Designing a nanobody against an Asgard LpdD-like chaperone-like protein

The target was an LpdD-like chaperone-like domain-containing protein from the Asgard group, possibly a single domain of it: MILEKKAGRHIIYLDTKEIGEDLLVTIYGGDEHHIGGVATAYPTESHYRDATTISVSTITLPGHKDYIVANSAAEKICKALEVPTIVTVGIHYDNASRKEIEEIISVVDALVEEAIARYQKAE

The starting nanobody, numbered sequentially along its chain, was: QVQLVESGGGLVQPGGSLRLSCAASGFTFSRHMMNWYRQVPGQGLEWVTSIYRSGEIRYADSVKGRFTVSRDNPKSTVSLQMNSLKPEDTGVYYCMAQKSYLSKDYHWGQGTQVTVSS

Computed backbone of the complex, before any changes:
């Protein structure tokens, strides 16, 4: 599915693709589209407490901070849906202000929550 | 091979309580999220609650605060405590097991009748 939401002067996109029972999520937008960060999250079986936990791994690309957003989104989606999830993030605004960065983070969080809600309602 | 068997249904007055149980066999219970659904007369199937493999819980707004779900992985059971029951809670209650929201391998029980009436 593809979701979108305006964050200041650009639109941020969130695209989800089901690969079997796994989820690939791409988040991108701004003046240039790219991939600056990748995170994986997957359910890990209980150790001694008979419960499932979430393990997260992150790949950073040189000169990019998108991995912080990727890590947060992957963990959140995997916790809410209990599926292996890969998130790629590529958001770039030329000369982004602190206000714009905060708005981007807020918009990404809103898009992530909407994606989760749609998968939970498809039951 | 795979079985989910609900029990604990019955007739109860408005304001009363019931405790449903679902006994599972033939699969690895701890690797599945467990769900309760109900079929209300004249309506479709309605989601009631889910308990995740992690133990985290979601409730439908219509039952939040009145119903409590729990699981016992060593005993392969999921339970639904239903308090402050209303006539609109009347229906056939089913437990369902699935590995995740994207899994197409899900298992249903046969259901147990809950009737809330004077």
């Amino acid at each position: 599915m593809i979701l979108e939401k305006k964050a200041g002067r650009h639109i941020i996109y969130l695209d989800t693709k089901e690969i079997g029972e796994d989820l690939l999520v791409t988040i991108y937008g701004g003046d240039e589209h790219h991939i600056g960060g990748v995170a994986t999250a997957y359910p890990t079986e209980s150790h001694y407490r008979d419960a499932t936990t979430i393990s997260v791994s992150t790949i950073t690309l040189p000169g990019h901070k998108d991995y912080i957003v990727a890590n947060s989104a992957a963990e959140k989606i995997c916790k809410a849906l209990e599926v292996p999830t890969i998130v790629t993030v590529g958001i770039h605004y030329d000369n982004a202000s602190r206000k714009e960065i905060e708005e981007i983070i807020s918009v990404v969080d809103a898009l992530v929550e909407e994606a989760i809600a749609r998968y939970q309602k498809a039951e | 091979q795979v079985q989910l068997v609900e029990s604990g249904g019955g007739l109860v007055q408005p304001g009363g309580s019931l405790r449903l149980s679902c006994a599972a066999s033939g699969f690895t219970f701890s690797r599945h999220m467990m769900n309760w659904y109900r079929q209300v007369p004249g309506q479709g199937l309605e989601w009631v609650t889910s308990i995740y493999r992690s133990g985290e819980i979601r409730y439908a707004d219509s039952v939040k605060g009145r119903f409590t779900v729990s699981r016992d992985n060593p005993k392969s059971t999921v339970s639904l405590q239903m308090n402050s029951l209303k006539p609109e809670d009347t229906g056939v209650y089913y437990c369902m097991a699935q590995k995740s929201y994207l899994s197409k391998d899900y298992h249903w029980g046969q259901g147990t009748q809950v009737t809330v009436s004077s």

All structures and binding effects here were computational predictions, not experimental measurements.

The first mutant, Tyr52Thr/Ile57Pro/Gln98Arg, ranked higher than the starting design and became the baseline. In CDR2, Tyr52 had hydrogen-bonded to target Ala80 and Gln120; the shorter Thr52 bonded to target Glu82 instead. Pro57 stayed clear of the target, and Arg98 in CDR3 lost the glutamine's bond to target Glu123. No single change could be credited.

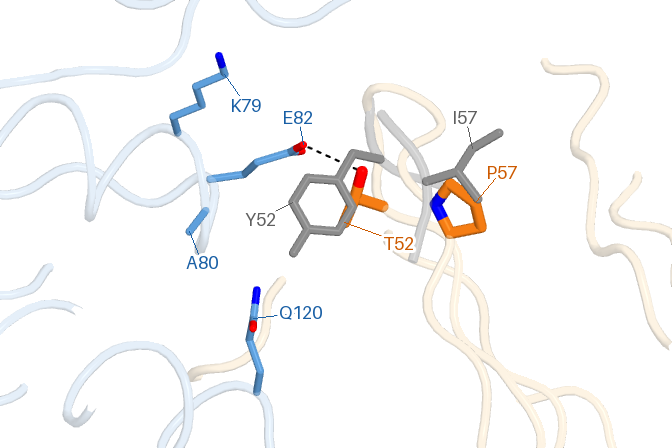
Tyr52Thr and Ile57Pro near target Ala80, Glu82 and Gln120, with old side chains gray, new ones orange and target residues blue. Here and below, any dashes link polar atoms that lie close in one sampled model; the text goes by what most predictions agree on, which may be fewer bonds.

Arg58Tyr/Ser100Thr/Tyr101Pro ranked lower, so the baseline stayed. Tyr58 added packing on target Ala80 but gave up a hydrogen bond to the target's Gln120 backbone. In CDR3, Thr100 met target Val83, while Pro101 kept the tyrosine's contacts with target Leu81 and Tyr119 but not Gln120. The nanobody also shifted position.

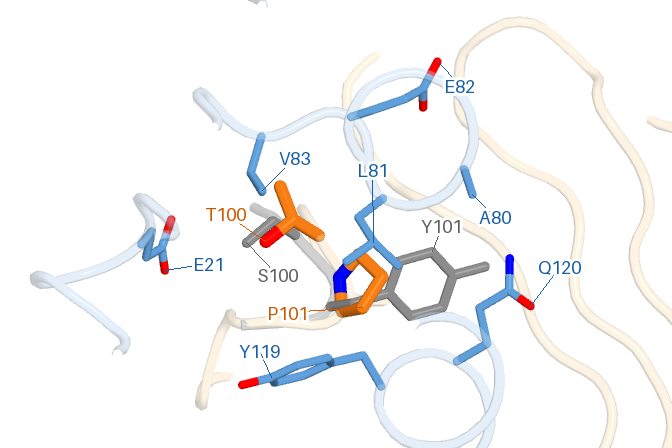
Tyr101Pro and Ser100Thr near target Leu81, Val83 and Tyr119.

Met33Leu/Ser54Ala/Tyr101Pro was much less likely to bind, by the model, and was dropped. It had no reliable docked position to explain why. Met33 in CDR1 had made no stable contact, whereas alanine removed the Ser54 hydroxyl beside target Glu82 and proline removed the broad Tyr101 ring.

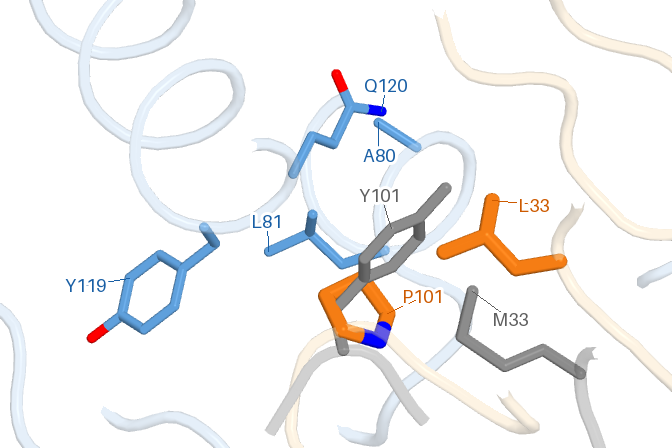
Tyr101Pro and Met33Leu near target Ala80, Leu81 and Tyr119.

Glu56Leu/Arg58Phe/Ser100Asn/Tyr101Pro was predicted to boost binding and became the baseline. The nanobody shifted, with Phe58 resting against target Ala80, Ile116 and Gln120, and Leu56 grazing target Lys79 and Ala80. Where serine had only brushed the surface, Asn100 hydrogen-bonded to target Glu21 and lay against target Val83. Pro101 made the same contacts as in the second mutant, suggesting that the other changes made the difference.

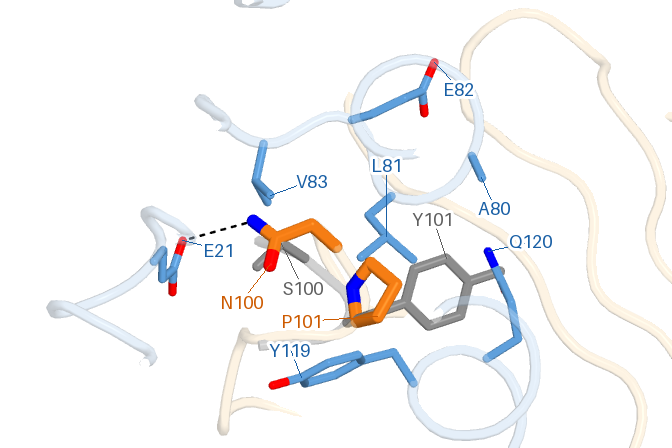
Tyr101Pro and Ser100Asn near target Glu21, Leu81, Val83 and Tyr119.

Arg31Lys/Ser54Gly/Phe58Tyr/Asn100Thr ranked far worse and was set aside. Lys31 gained a salt bridge to target Glu45, but Gly54 lost the serine's side-chain bond to target Glu82, and Tyr58 no longer touched target Ile116. Thr100 kept target Val83 while losing the bond to Glu21, perhaps lacking the reach of the asparagine amide.

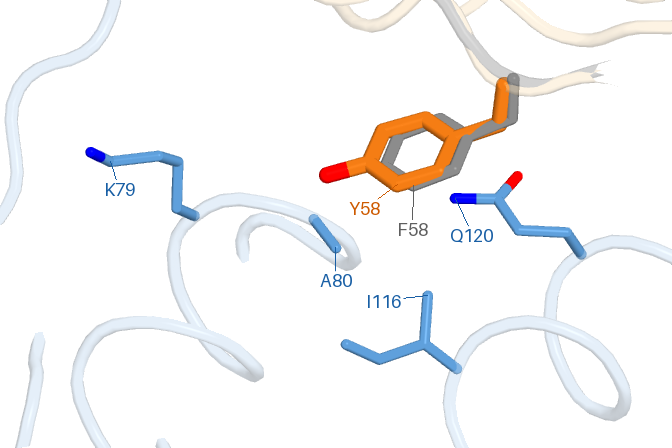
Phe58Tyr near target Ala80, Ile116 and Gln120.

The model found Phe58Gly/Asn100Trp/Pro101Ile/Leu102His far less likely to bind, leaving the baseline in place. Gly58 surrendered nearly all the ring's packing, Trp100 lay on target Gly20 and Glu21 without the asparagine's hydrogen bond, and the nanobody's Arg53 lost its salt bridge to target Glu82. Ile101 reached target Gln120, and His102 added bonds to the backbone of target Gly20 and Glu21, but these gains apparently did not compensate.

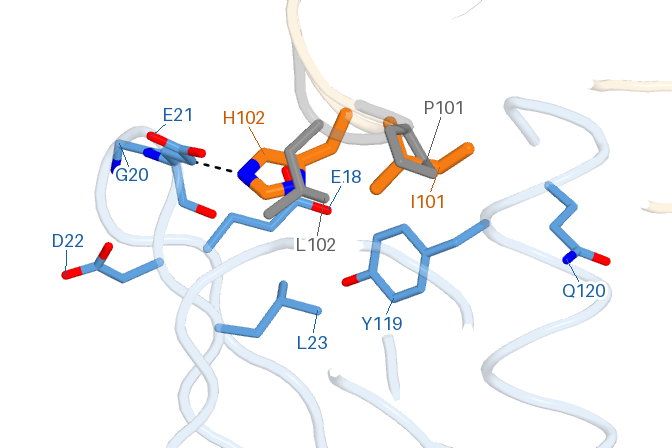
Leu102His and Pro101Ile near target Gly20, Glu21, Leu23 and Tyr119.

Arg31Lys/Ser54Ala/Pro101Phe/Asp105Val was predicted to diminish binding and was not kept. Phe101 traded target Tyr119 for Ala80 and Gln120, while neighboring Phe58 lost target Ile116, hinting at crowding between the rings. Ala54 retained only the backbone bond to target Glu82. Contacts at nanobody positions 31 and 105 remained marginal or absent.

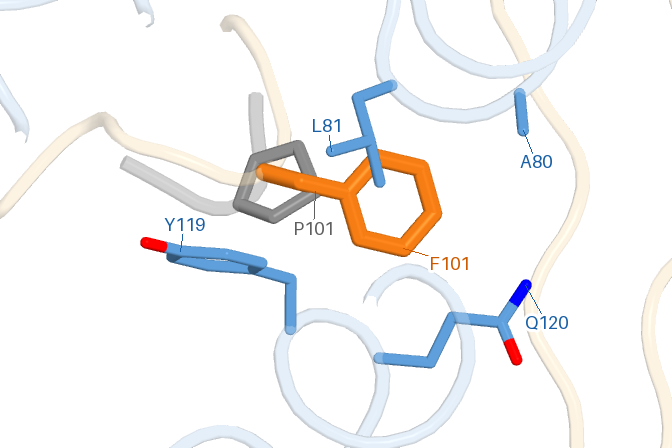
Pro101Phe near target Ala80, Leu81, Tyr119 and Gln120.

Arg31Ser/Leu56Phe/Phe58Val ranked below the baseline and was discarded. Val58 still touched target Gln120 but seemed too small to span Ala80 and Ile116 as well. Ser31 and Phe56 both lost their predecessors' faint contacts.

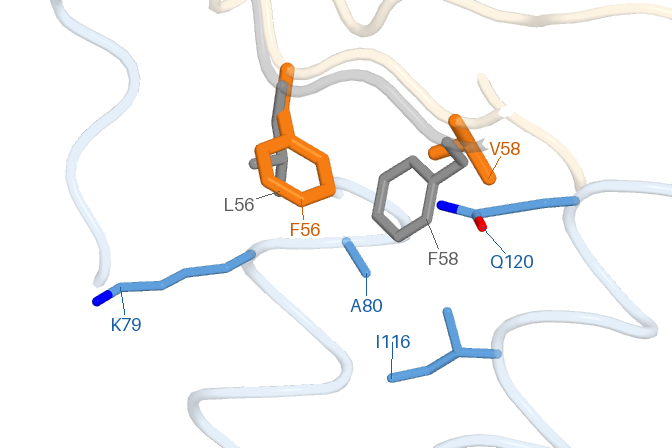
Phe58Val and Leu56Phe near target Lys79, Ala80, Ile116 and Gln120.

Ser50Asn/Thr52Gly/Asn100Phe/Ser103Glu was predicted to be very harmful and was dropped. The model could not place it with confidence. Plausibly, Gly52 removed packing on target Glu82, Phe100 could not hydrogen-bond to target Glu21, and Glu103 brought a repelling negative charge near that same glutamate.

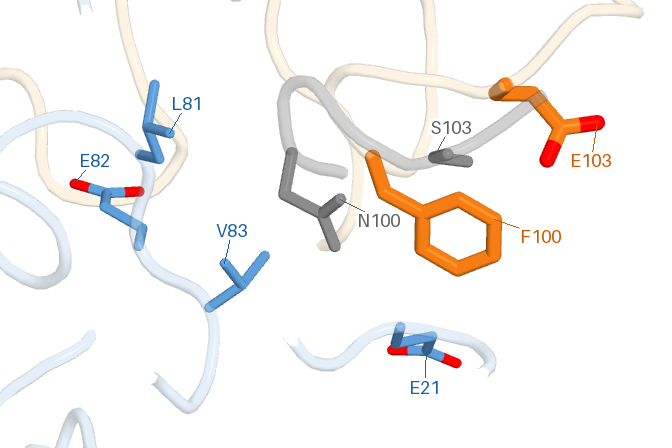
Asn100Phe and Ser103Glu near target Glu21 and Val83.

Arg31Phe/Thr52Ser/Arg98Ile/Asn100Arg ranked far lower and was not adopted. Its docking was too uncertain to identify a cause. In the baseline, Arg98 had bonded to the target's Tyr119 backbone, which an isoleucine side chain could not do. Arg100 offered a charge complementary to target Glu21 but may have been too long for the site.

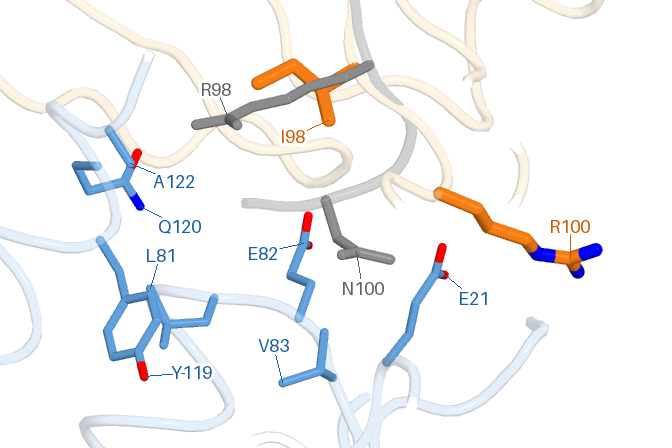
Asn100Arg and Arg98Ile, overlaid on the baseline pose, near target Glu21, Val83 and Tyr119.

Arg53Lys/Ser54Tyr/Phe58Arg/Asn100Tyr also ranked far worse, and the baseline stood. No dependable complex emerged. Arg53 had gripped target Glu82 through backbone bonds, packing and a salt bridge, and lysine kept the charge without the flat guanidinium group. Bulky rings at nanobody positions 54 and 100 may also have fitted poorly.

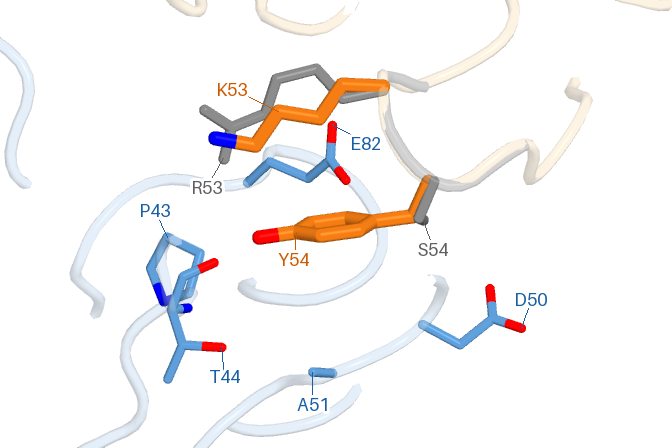
Ser54Tyr and Arg53Lys, overlaid on the baseline pose, near target Pro43, Asp50 and Glu82.

Arg31Lys/Ser54Gly/Tyr106His was predicted to be harmless, ranking about level with the baseline, which was retained. Gly54 kept the backbone bond to target Glu82, and His106 in CDR3 sat closer against target Glu123 than tyrosine had. Since Lys31 and Gly54 were tolerated here, the fifth mutant's decline more likely involved Tyr58 or Thr100.

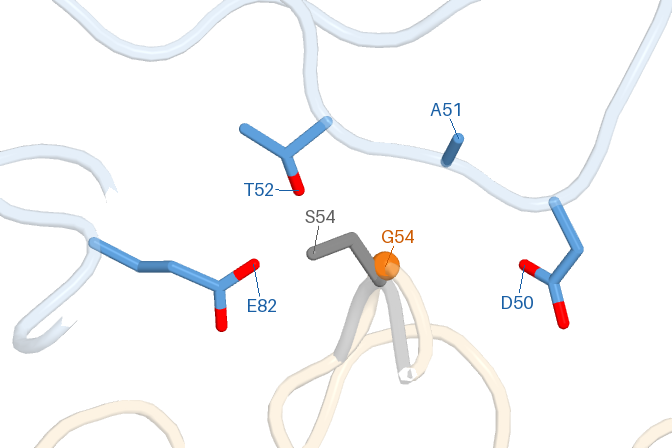
Ser54Gly near target Asp50, Thr52 and Glu82.

Ser54Ala/Phe58Tyr/Asp105Glu/Tyr106Lys ranked better and became the baseline. Lys106 lay along target Glu123 and bonded to its backbone, a sensible place for a positive charge at the chain's acidic end. Ala54 kept the backbone bond to target Glu82, Tyr58 covered target Ala80 and Gln120 without Ile116, and Glu105 made no stable contact. The nanobody's Met33, Thr52 and Leu56 gained packing on target Leu81, Ala80 and Lys79, respectively. Tyr58 was evidently acceptable, pointing to Thr100 as the earlier liability.

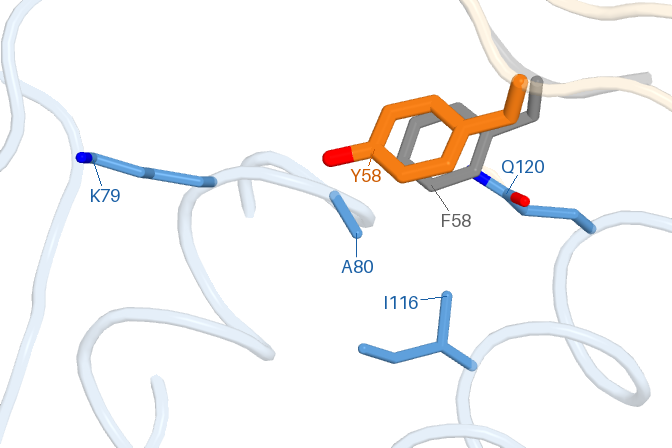
Phe58Tyr near target Lys79, Ala80, Ile116 and Gln120.

Ala54Val/Leu56Arg/Arg98Lys/Ser103Thr was predicted to diminish binding sharply and was set aside. The nanobody shifted: Val54 lost the bond to target Glu82, Arg56 left the like-charged target Lys79, and Lys98 lost arginine's bonds to the backbone of target Gln120 and Ala122. Thr103 preserved serine's bond to target Glu21, making it the least likely cause.

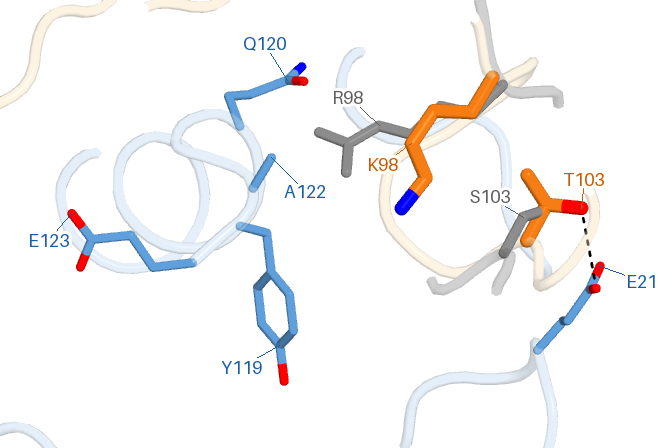
Arg98Lys and Ser103Thr near target Glu21, Gln120 and Ala122.

Ser30Asp/Tyr58His/Pro101Ala ranked lower and was not carried forward. His58 added a hydrogen bond to target Gln120, and Ala101 formed a backbone bond to target Leu81 that proline could not. However, Ala101 lost target Tyr119, and the nanobody's Met33 lost target Leu81, so reduced hydrophobic packing may have outweighed the new bonds. Asp30, like serine, only grazed target Asp50.

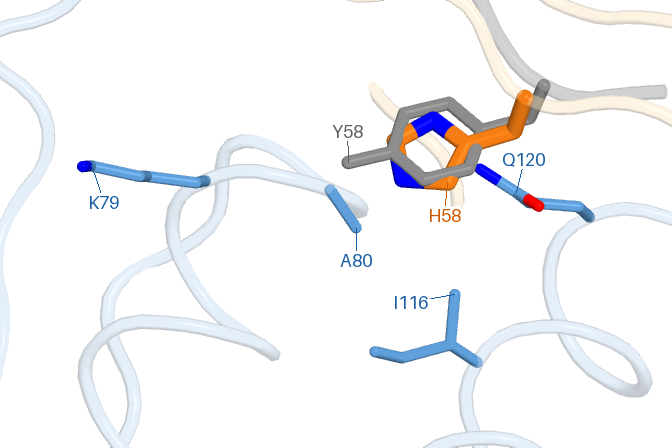
Tyr58His near target Ala80 and Gln120.

Thr52Ala/Leu56Ile/Tyr58Ala/Leu102Asp was far less likely to bind, by the model, and was dropped without a trustworthy pose. Leu102 had nestled among target Leu23, Val83 and Tyr119, flanked by Glu18 and Glu21. Aspartate probably suited neither the greasy center nor the acidic rim, while the alanines stripped away side-chain bulk facing target Ala80.

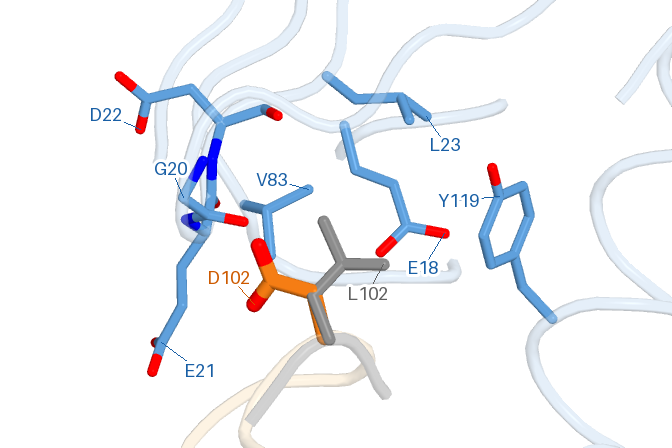
Leu102Asp, overlaid on the baseline pose, near target Glu18, Glu21, Leu23, Val83 and Tyr119.

His32Tyr/Met33Leu/Asn100Ser/Pro101Phe ranked far below the baseline and was discarded. Leu33 lost target Leu81, Ser100 made only glancing contacts with no bond to target Glu21, and Phe101 again gave up target Tyr119 for Ala80 and Gln120. Tyr32, like histidine, stayed off the target.

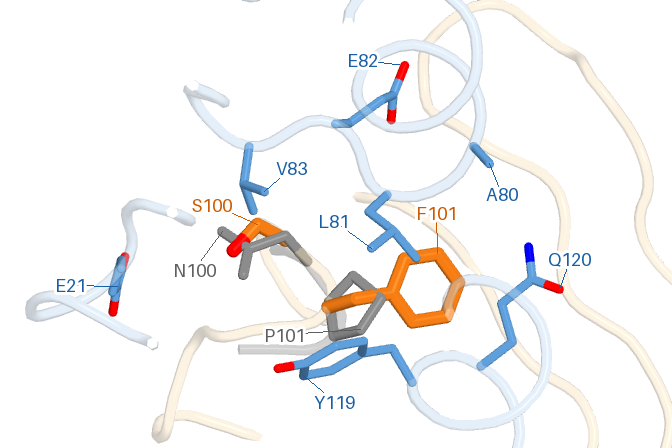
Pro101Phe and Asn100Ser near target Glu21, Leu81, Val83 and Tyr119.

The best design was therefore the thirteenth mutant, which built on the first and fourth. It ranked far higher than the start and had a confidently predicted interface: QVQLVESGGGLVQPGGSLRLSCAASGFTFSRHMMNWYRQVPGQGLEWVTSITRAGLPYYADSVKGRFTVSRDNPKSTVSLQMNSLKPEDTGVYYCMARKNPLSKEKHWGQGTQVTVSS

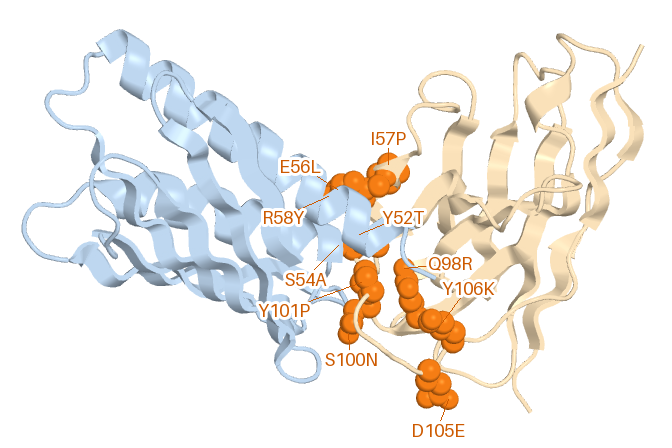
The final complex, with the target pale blue, the nanobody pale orange and side chains that differ from the start as orange spheres.

The predictions favored a nanobody that covered the hydrophobic patch of target Leu23, Leu81, Val83 and Tyr119 with Leu102, a compact Pro101 and Met33, and placed an aromatic ring at position 58 over target Ala80 and Gln120, with Leu56 against target Lys79. The surrounding acidic residues called for hydrogen-bond donors and positive charge: Asn100 and Ser103 for target Glu21, and Arg53 for target Glu82, flanked by Thr52 and a small residue at position 54. The target's C-terminal stretch was held by Arg98 and Lys106, together with framework Tyr37, Leu45, Trp47 and Trp108.

The predictions argued against replacing Asn100, shrinking position 58, enlarging position 54 beyond serine, or putting acidic side chains at 102 or 103. They also disfavored trading packing for extra hydrogen bonds. Because changes always came in groups, these preferences were inferred from patterns across mutants.